# Designing a Minibinder Against a Winged Helix-Turn-Helix Domain

The target is a winged helix-turn-helix domain-containing protein from Thermogemmatispora.

Target sequence: MDEAQSSRILLRSDLSFDPALAILQRQDKTILLTAREAAVLRALLQSPRCWHSADALASRLKRRWPHINAHSIEQIIVGLRRKLGESGKHPTILLSRYGFGYGIFPQGPKAG

Starting binder, 73 residues: QKEEGKEEEEEEDEREDKAMLREYRALVRYYARMLREAKRSGADKEEIQEIKERLRDWMQEYREAMAALKAAQ

Predicted complex (target, then binder):
């Protein structure tokens, strides 16, 4: 069974995430995520529209990646923004808030 | 002190680790298929190389998760 029954999460009108396959689908293009990028995005999506500090995200991933830290999370977020097609100046779905961390804010009532 | 709490955490971690192993195994199979299809369809070298790198990464994640689960047992 190929990708039948996969549940894709709509993040933006032109962008969806398949957590089972660790891919983003942007229009007709399939974009491959690293394991850590997919894990961070899944962690954000478990509690969307909430702020997650880099320390909290790192702590959540430490069982699998014991040396991950807040700086690792910051680097992963940079890579995620690039793959989401968002600029750091004008993000629309992967937001930062100084002092609070990062949040994912899918566009649409069924995305999240 | 928290022996009961520790046992519940370890049981939950093992369940999460096993679920992660199943997901990684499925990812390895999916990316291996993607690589074969890209080669057959004549995708360019950069695309094939990226798929190879992601497949290698998922294989490594699977091996490390398997080793971690065995070490916890």
């Amino acid at each position: 069974m190929d990708e039948a029954q996969s549940s894709r999460i709509l993040l933006r009108s032109d962008l969806s995430f398949d957590p089972a396959l660790a891919i983003l689908q942007r229009q007709d293009k399939t974009i491959l995520l690293t394991a850590r990028e997919a894990a961070v995005l899944r962690a954000l999506l478990q509690s969307p529209r909430c702020w997650h500090s880099a320390d909290a995200l790192a702590s959540r991933l430490k069982r699998r990646w014991p040396h991950i830290n807040a700086h690792s999370i910051e680097q992963i977020i940079v890579g995620l923004r690039r793959k989401l097609g968002e600029s750091g100046k004008h993000p629309t779905i992967l937001l930062s808030r100084y002092g609070f961390g990062y949040g994912i804010f899918p566009q649409g009532p069924k995305a999240g | 002190q928290k022996e009961e709490g520790k046992e519940e955490e370890e049981e939950e971690d093992e369940r999460e680790d096993k679920a992660m192993l199943r997901e990684y195994r499925a990812l390895v199979r999916y990316y291996a298929r993607m690589l074969r299809e890209a080669k057959r369809s004549g995708a360019d070298k950069e695309e094939i190389q990226e798929i190879k790198e992601r497949l290698r990464d998922w294989m490594q994640e699977y091996r490390e998760a398997m080793a971690a689960l065995k070490a916890a047992q």

Every structure and every binding effect described here is inferred by computation, not observed in an experiment.

## Round 1

With the starting design as the reference, what is the binding outcome of p.Asp17Gly, p.Tyr30Phe, p.Trp58Phe and p.Glu61His together? A large predicted reduction, so the reference stands. In the reference, helix 1 places Asp17 in a salt bridge with the target's Arg63 and Tyr30 against its Leu21. On helix 2, Trp58 covers the target's Ala22 and Ala35, while Glu61 pairs with its Arg36 and Arg64. The variant has no dependable modelled placement, so its new contacts cannot be read. Losing two acids that face arginines may contribute, but the four edits cannot be separated.

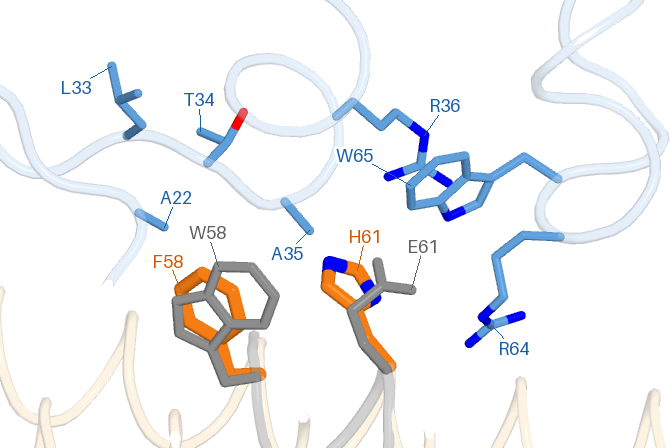
Close-up of p.Glu61His and p.Trp58Phe, with the old side chains gray, the new ones orange and the target's Ala22, Leu33, Thr34, Ala35, Arg36, Arg64 and Trp65 blue; the variant is laid onto the earlier design's pose. In every panel, a dashed line is a polar contact in that particular model; a bond that most other predictions lack is treated as absent in the text.

## Round 2

Is the p.Glu16Tyr variant predicted to bind the target more strongly? No, it appears to bind more weakly, and the reference is unchanged. Glu16, on helix 1, forms a salt bridge with the target's Arg63. Tyr16 still lies against that arginine, but a neutral ring cannot replace the charge pairing, which probably explains the predicted loss.

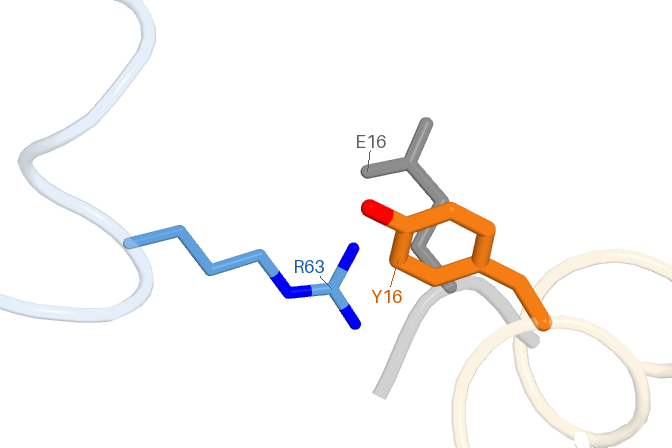
Close-up of p.Glu16Tyr with the target's Arg63.

## Round 3

Could p.Glu61Lys boost the avidity of the binder for the target? No, it is predicted to weaken binding, and by a large margin; the reference stays. Glu61 sits on helix 2 among the target's Ala35, Arg36, Arg64 and Trp65, with salt bridges to both arginines and a hydrogen bond to the tryptophan. The lysine variant gives no trustworthy pose. The likely reason is charge: lysine would bring a positive group to a positive patch.

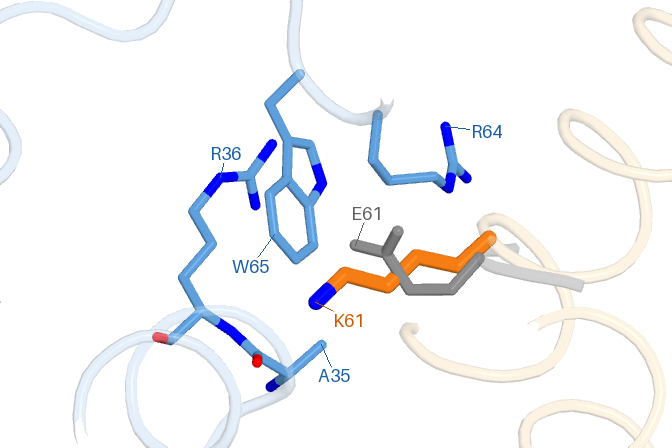
Close-up of p.Glu61Lys with the target's Ala35, Arg36, Arg64 and Trp65, the variant laid onto the earlier design's pose.

## Round 4

Does the variant with p.Glu16Arg, p.Leu27Met, p.Arg33Gln and p.Arg54Phe still hold onto the target as well as before? No, it is predicted to hold on much less well, so nothing is carried forward. In the reference, Glu16 pairs with the target's Arg63, Leu27 rests on its Leu21, and Arg54 lies along its Leu32 and Thr34; Arg33 has no lasting contact. The new interface is not reliably modelled. Reversing the charge at position 16 is a plausible contributor, though not an isolated one.

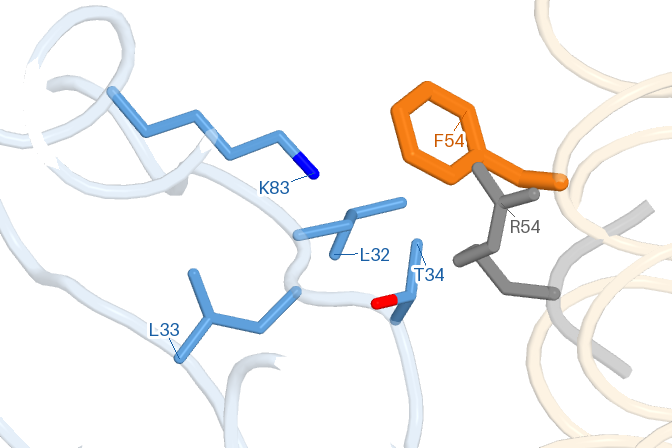
Close-up of p.Arg54Phe with the target's Leu32, Leu33, Thr34 and Lys83.

## Round 5

For the variant with p.Asp13Tyr, p.Met20Tyr, p.Tyr30Phe and p.Ala68Arg, what is the direction of any change in binding? Upward: binding is predicted to improve, and all four edits enter the new reference. Tyr13 gives up Asp13's salt bridge but still covers the target's Arg63. Tyr20 keeps Met20's place against Arg64, and Phe30 keeps Tyr30's place on Leu21. On helix 2, Arg68 newly lies against the target's Arg64, despite having Arg63's like charge nearby. Aromatic rings can stack well on arginine, which may help, but no single edit can take the credit.

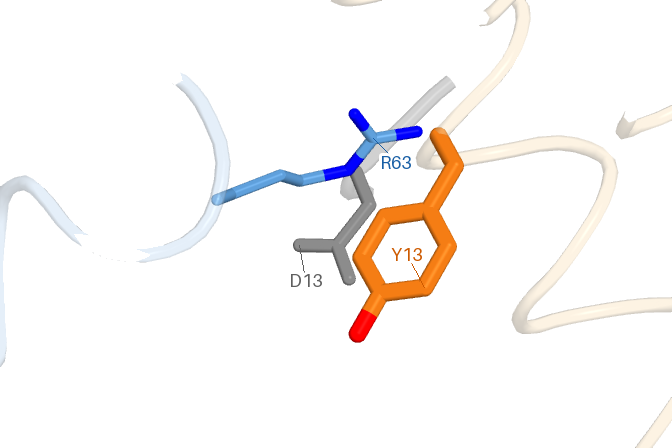
Close-up of p.Asp13Tyr with the target's Arg63.

## Round 6

What is the binding outcome of p.Tyr31Phe? A predicted reduction; the reference keeps Tyr31. This helix 1 residue lies on the target's Leu32, and its side chain hydrogen-bonds to the backbone of Leu21 and Ala22. Phe31 keeps the packing but loses the hydrogen bonds. As the edit removes only a hydroxyl, that loss is the likely cause.

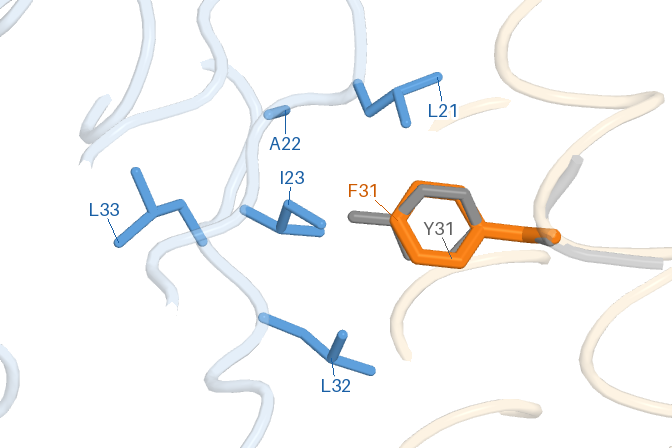
Close-up of p.Tyr31Phe with the target's Leu21, Ala22, Ile23, Leu32 and Leu33.

## Round 7

Is the variant with p.Tyr13Leu, p.Leu27Lys, p.Tyr31Trp and p.Arg54Phe predicted to bind the target more strongly? No, it appears to bind far more weakly, and the reference holds. The edits replace Tyr13 on the target's Arg63, Leu27 on Leu21, Tyr31 at Leu21, Ala22 and Leu32, and Arg54 on Leu32 and Thr34. No confident arrangement emerges for the replacements. A charged lysine facing greasy Leu21 is one plausible problem among four edits.

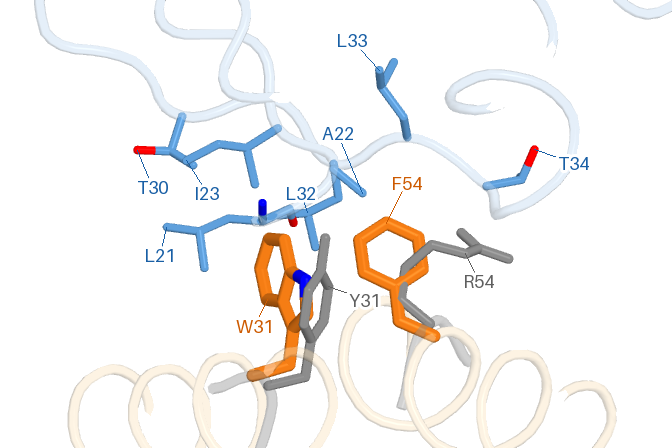
Close-up of p.Tyr31Trp and p.Arg54Phe with the target's Leu21, Ala22, Ile23, Thr30, Leu32, Leu33 and Thr34, the variant laid onto the earlier design's pose.

## Round 8

Could p.Ala26Arg boost the avidity of the binder for the target? No, binding is predicted to stay about level, and Ala26 remains in the reference. Ala26, on helix 1, has no lasting contact. Arg26 makes only glancing contact with the target's Glu3 and Ala20, while the binder's Tyr24 now lies against Arg64. Such a light touch probably adds little.

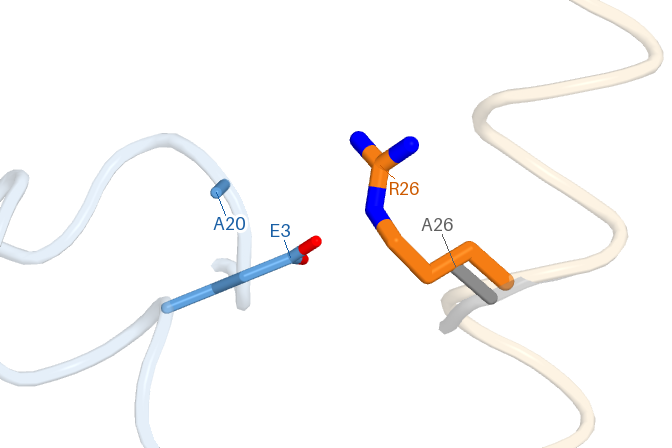
Close-up of p.Ala26Arg with the target's Glu3 and Ala20.

## Round 9

Does the variant with p.Leu27Ala, p.Phe30Val, p.Tyr31Leu and p.Met34Leu still hold onto the target as well as before? No, it is predicted to hold on much less well, so the reference stands. Ala27 only grazes the target's Leu21, though Val30 still packs there. Leu31 keeps contact with Leu32 but drops Tyr31's hydrogen bonds, and Leu34 touches Thr30 and Leu32 lightly. Trp58 gains contacts with Leu33 and Thr34, yet Glu50 loses Leu32. The smaller side chains probably fill this greasy surface less well.

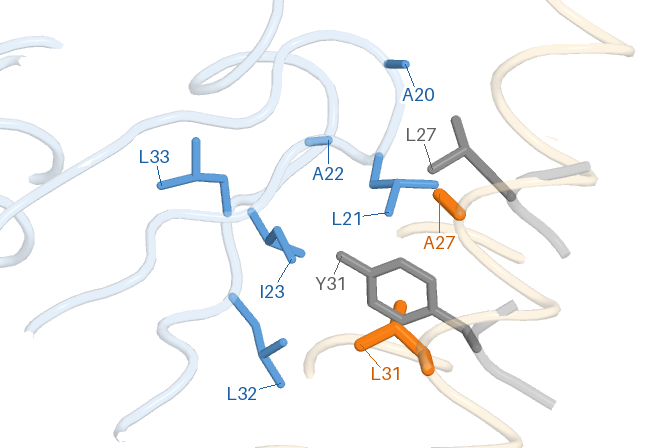
Close-up of p.Tyr31Leu and p.Leu27Ala with the target's Ala20, Leu21, Ala22, Ile23, Leu32 and Leu33.

## Round 10

For the variant with p.Tyr20Arg, p.Leu27Ile, p.Glu50Arg and p.Glu61Asp, what is the direction of any change in binding? Sharply downward, by prediction; the reference is retained. In it, Tyr20 covers the target's Arg64, Leu27 meets Leu21, Glu50 lies on Leu32, and Glu61 touches Ala35 and hydrogen-bonds to Trp65. The variant's contacts cannot be placed with confidence. Arginine at position 20 would face another arginine, a possible source of repulsion.

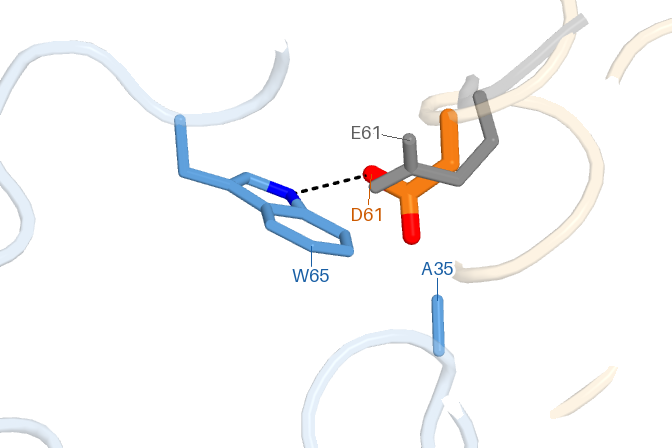
Close-up of p.Glu61Asp with the target's Ala35 and Trp65.

## Round 11

What is the binding outcome of p.Glu16Trp, p.Tyr20Glu, p.Leu27Val and p.Ile51Leu? A large predicted reduction, leaving the reference as it is. Trp16 loses Glu16's light contact with the target's Arg63, and Glu20 loses Tyr20's packing on Arg64. Val27 still meets Leu21, and Leu51 still meets Leu32. Tyr31, Met34 and Trp58 pick up contacts with Ile23, Thr30 and Leu33 respectively, while Glu50 leaves Leu32. The lost grip on the two arginines may outweigh those gains.

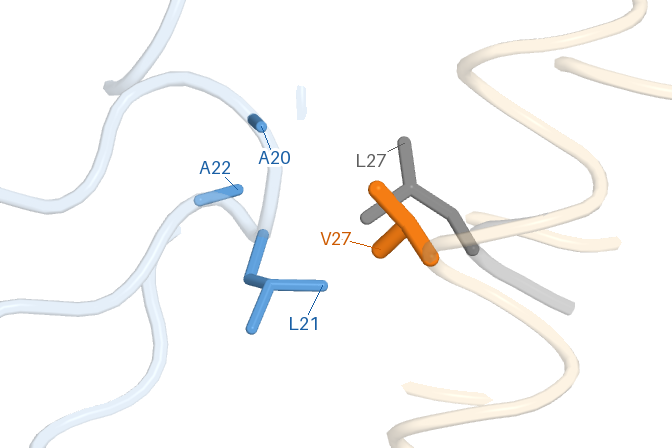
Close-up of p.Leu27Val with the target's Ala20, Leu21 and Ala22.

## Round 12

Is the variant with p.Glu16Tyr, p.Leu27Tyr, p.Phe30Leu and p.Tyr31Asp predicted to bind the target more strongly? No, it appears to bind far more weakly; the reference does not change. Leu27 and Phe30 both rest on the target's Leu21, Tyr31 joins Leu32 to the backbone of Leu21 and Ala22, and Glu16 grazes Arg63. The replacements have no reliable pose. A small, charged aspartate is probably a poor substitute for tyrosine against Leu32, though the edits are not isolated.

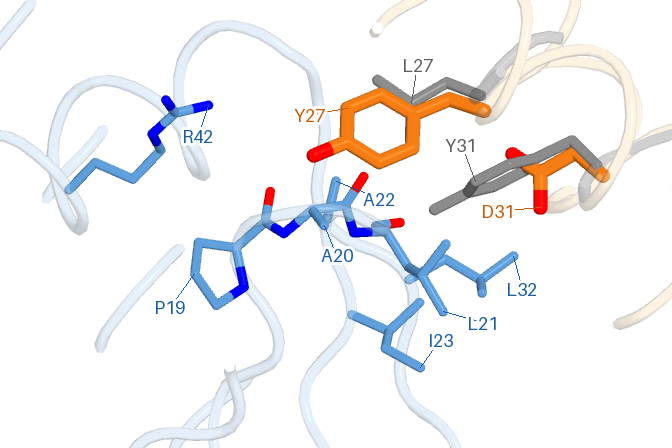
Close-up of p.Leu27Tyr and p.Tyr31Asp with the target's Pro19, Ala20, Leu21, Ala22, Ile23, Leu32 and Arg42, the variant laid onto the earlier design's pose.

## Round 13

Could p.Tyr24Trp, p.Tyr31Phe, p.Arg54Asn and p.Arg68Tyr together boost the avidity of the binder for the target? No, binding is expected to stay about level, and none is adopted. Trp24 trades a hydrogen bond to the target's Arg64 for packing on Arg64 and Trp65. Phe31 loses its hydrogen bonds, Asn54 keeps Leu32 but not Thr34, and Tyr68 only grazes Arg63 and Arg64. Asp57 and Trp58 gain contact with Thr34, while Glu50 loses Leu32. Gains and losses may cancel, but the contacts do not show which matter most.

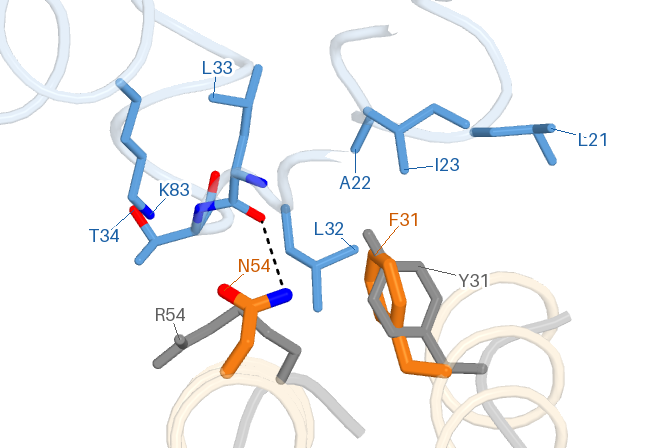
Close-up of p.Tyr31Phe and p.Arg54Asn with the target's Leu21, Ala22, Ile23, Leu32, Leu33, Thr34 and Lys83.

## Round 14

Does the variant with p.Glu23Lys, p.Leu27Met, p.Glu50Leu and p.Glu61Ile still hold onto the target as well as before? No, it is predicted to hold on much less well, and the reference persists. There, Glu23 forms a salt bridge with the target's Arg42, Leu27 covers Leu21, Glu50 meets Leu32, and Glu61 serves Ala35 and Trp65. The new contacts are not dependably modelled. Lysine facing Arg42 would turn attraction into repulsion, a likely but unisolated contributor.

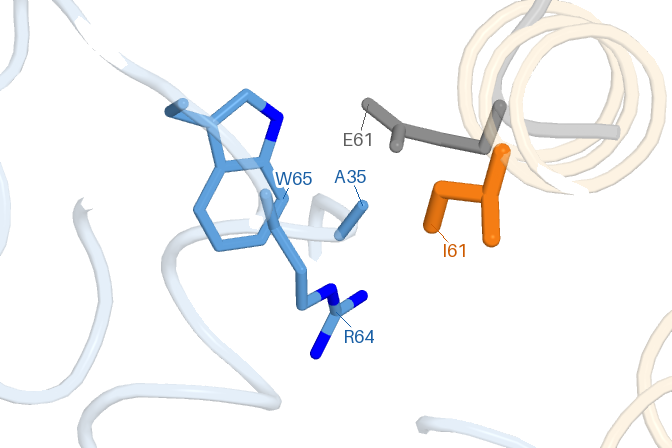
Close-up of p.Glu61Ile with the target's Ala35, Arg64 and Trp65, the variant laid onto the earlier design's pose.

## Round 15

For the p.Ala72Leu variant, what is the direction of any change in binding? Upward: binding is predicted to improve, and Leu72 joins the reference. Near the end of helix 2, Ala72 has no lasting contact, whereas Leu72 lightly brushes the target's Arg63. The larger side chain may add some cover, but so slight a contact does not fully explain the gain.

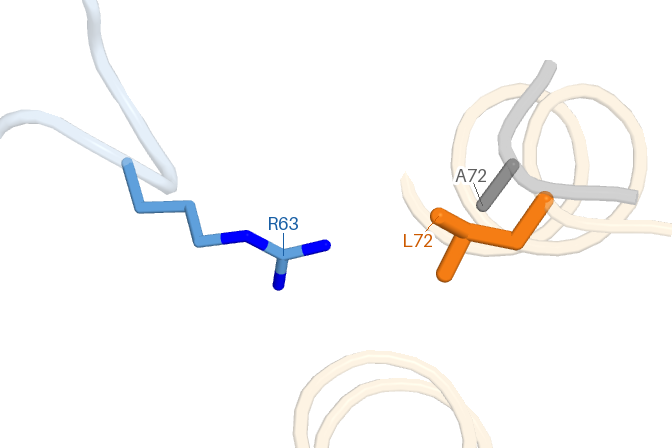
Close-up of p.Ala72Leu with the target's Arg63.

## Round 16

What is the binding outcome of p.Glu23Asp, p.Leu27Ile, p.Met34Gln and p.Arg68Trp? A large predicted reduction, so the reference remains. Asp23 keeps the salt bridge with the target's Arg42, Ile27 still covers Leu21 and adds Ala22, and Trp68 lies on Arg63 and Arg64. But Gln34 loses Met34's contact with Leu32, the binder shifts, and Tyr31 drops its hydrogen bond to Leu21. A polar side chain at position 34 probably suits greasy Leu32 poorly.

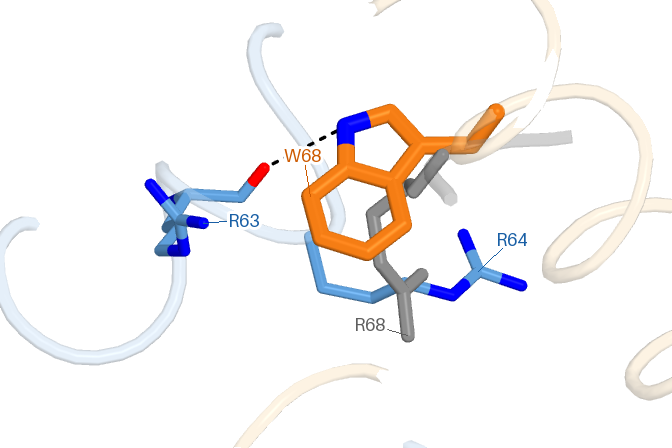
Close-up of p.Arg68Trp with the target's Arg63 and Arg64, the old binder laid onto the new pose.

## Round 17

Is the variant with p.Tyr13Leu, p.Asp17Glu, p.Glu23Arg and p.Met34Phe predicted to bind the target more strongly? No, it appears to bind far more weakly, and no edit is kept. Leu13 still packs on the target's Arg63, and Phe34 covers Thr30 and Leu32. However, Glu17 loses Asp17's salt bridge with Arg63, and Arg23 now sits near Arg42. That swap from opposite to like charge is a plausible cause, alongside the other changes.

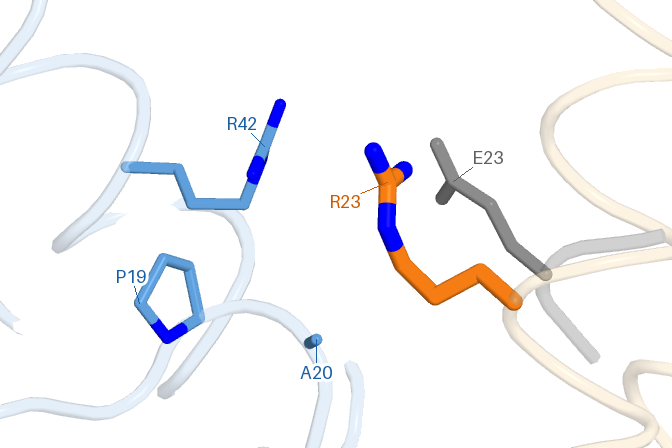
Close-up of p.Glu23Arg with the target's Pro19, Ala20 and Arg42.

## Round 18

Could p.Tyr31Phe, now tested with Leu72 present, boost the avidity of the binder for the target? No, it is predicted to weaken binding, and Tyr31 stays in the reference. Phe31 still rests on the target's Leu32 but again loses the hydrogen bonds to the backbone of Leu21 and Ala22. Arg68 gains packing on Arg63, apparently without making up for the missing hydroxyl.

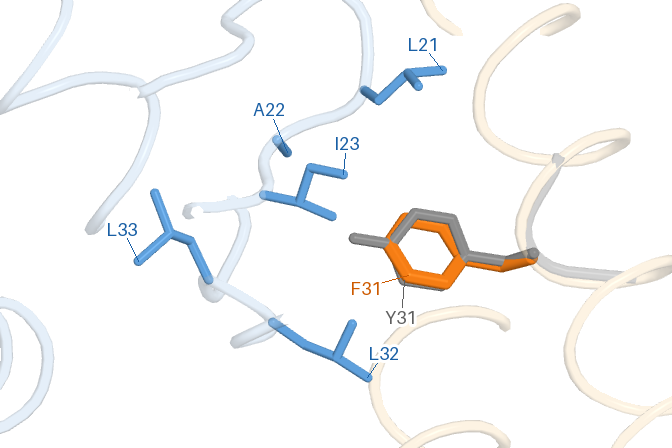
Close-up of p.Tyr31Phe with the target's Leu21, Ala22, Ile23, Leu32 and Leu33.

## Round 19

Does the variant with p.Ala26Arg, p.Val28Ile, p.Asp57Glu and p.Glu64Ala still hold onto the target as well as before? Yes, and even better, by prediction; all four edits enter the reference. Glu57, on helix 2, now packs on the target's Thr34 and Ala35 and hydrogen-bonds to the backbone of Ala35, where Asp57 has no lasting contact. Arg26 only brushes Ala20, and positions 28 and 64 stay without contacts. Glutamate's extra length may explain the new reach, but the gain belongs to the group.

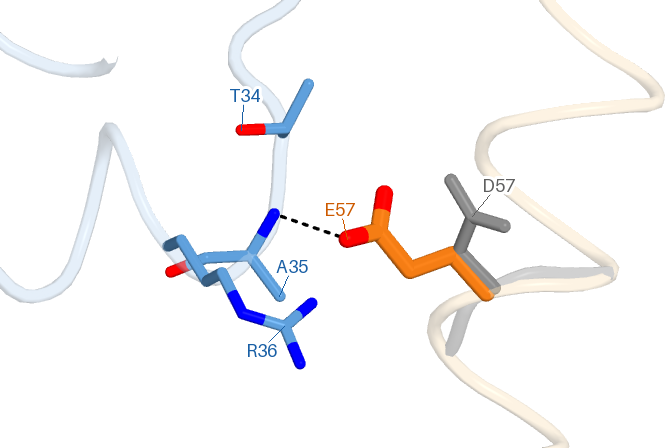
Close-up of p.Asp57Glu with the target's Thr34, Ala35 and Arg36.

## What this target wants from a binder

The best design is the reference after Round 19, predicted to bind far better than the start. It carries p.Asp13Tyr, p.Met20Tyr, p.Ala26Arg, p.Val28Ile, p.Tyr30Phe, p.Asp57Glu, p.Glu64Ala, p.Ala68Arg and p.Ala72Leu.

Final binder: QKEEGKEEEEEEYEREDKAYLREYRRLIRFYARMLREAKRSGADKEEIQEIKERLREWMQEYRAAMARLKALQ

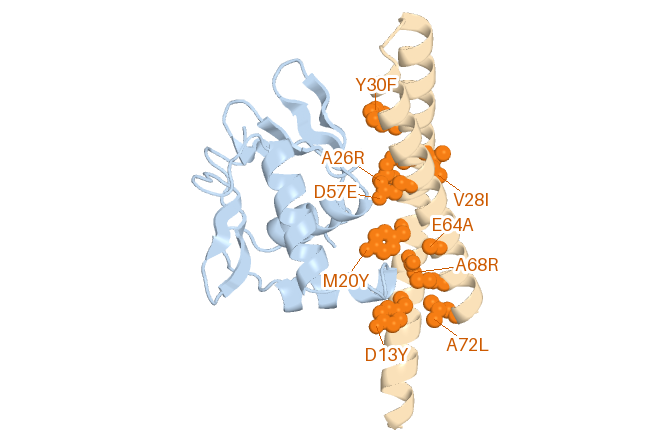
The whole final complex, with the target pale blue, the binder pale orange and the side chains that differ from the start as orange spheres.

The predictions favor matching two kinds of surface. Around the target's Arg42, Arg63 and Arg64, they favor acids at binder positions 16, 17 and 23, with tyrosines at 13 and 20. Glu16 has support from a single edit; the others rest on grouped ones. Glu61 is the clearest acidic position, since lysine alone is predicted to be very costly there. Positive charge at 16, 20, 23 or 61 is best avoided, although Arg68 is tolerated in the best design.

Along the target's Leu21, Ala22 and Leu32, the predictions favor Leu27, Phe30 and Met34, with Tyr31 supplying both a ring and hydrogen bonds. Removing only its hydroxyl is predicted to weaken binding in both single tests, though one grouped variant containing that edit stays level. Every replacement of Leu27 or Met34 falls in a much weaker group, so keeping them is prudent rather than proven.

On helix 2, Trp58 and Glu57 cover the region around the target's Ala35, and Leu72 is a favorable single edit whose predicted benefit its contacts only partly explain.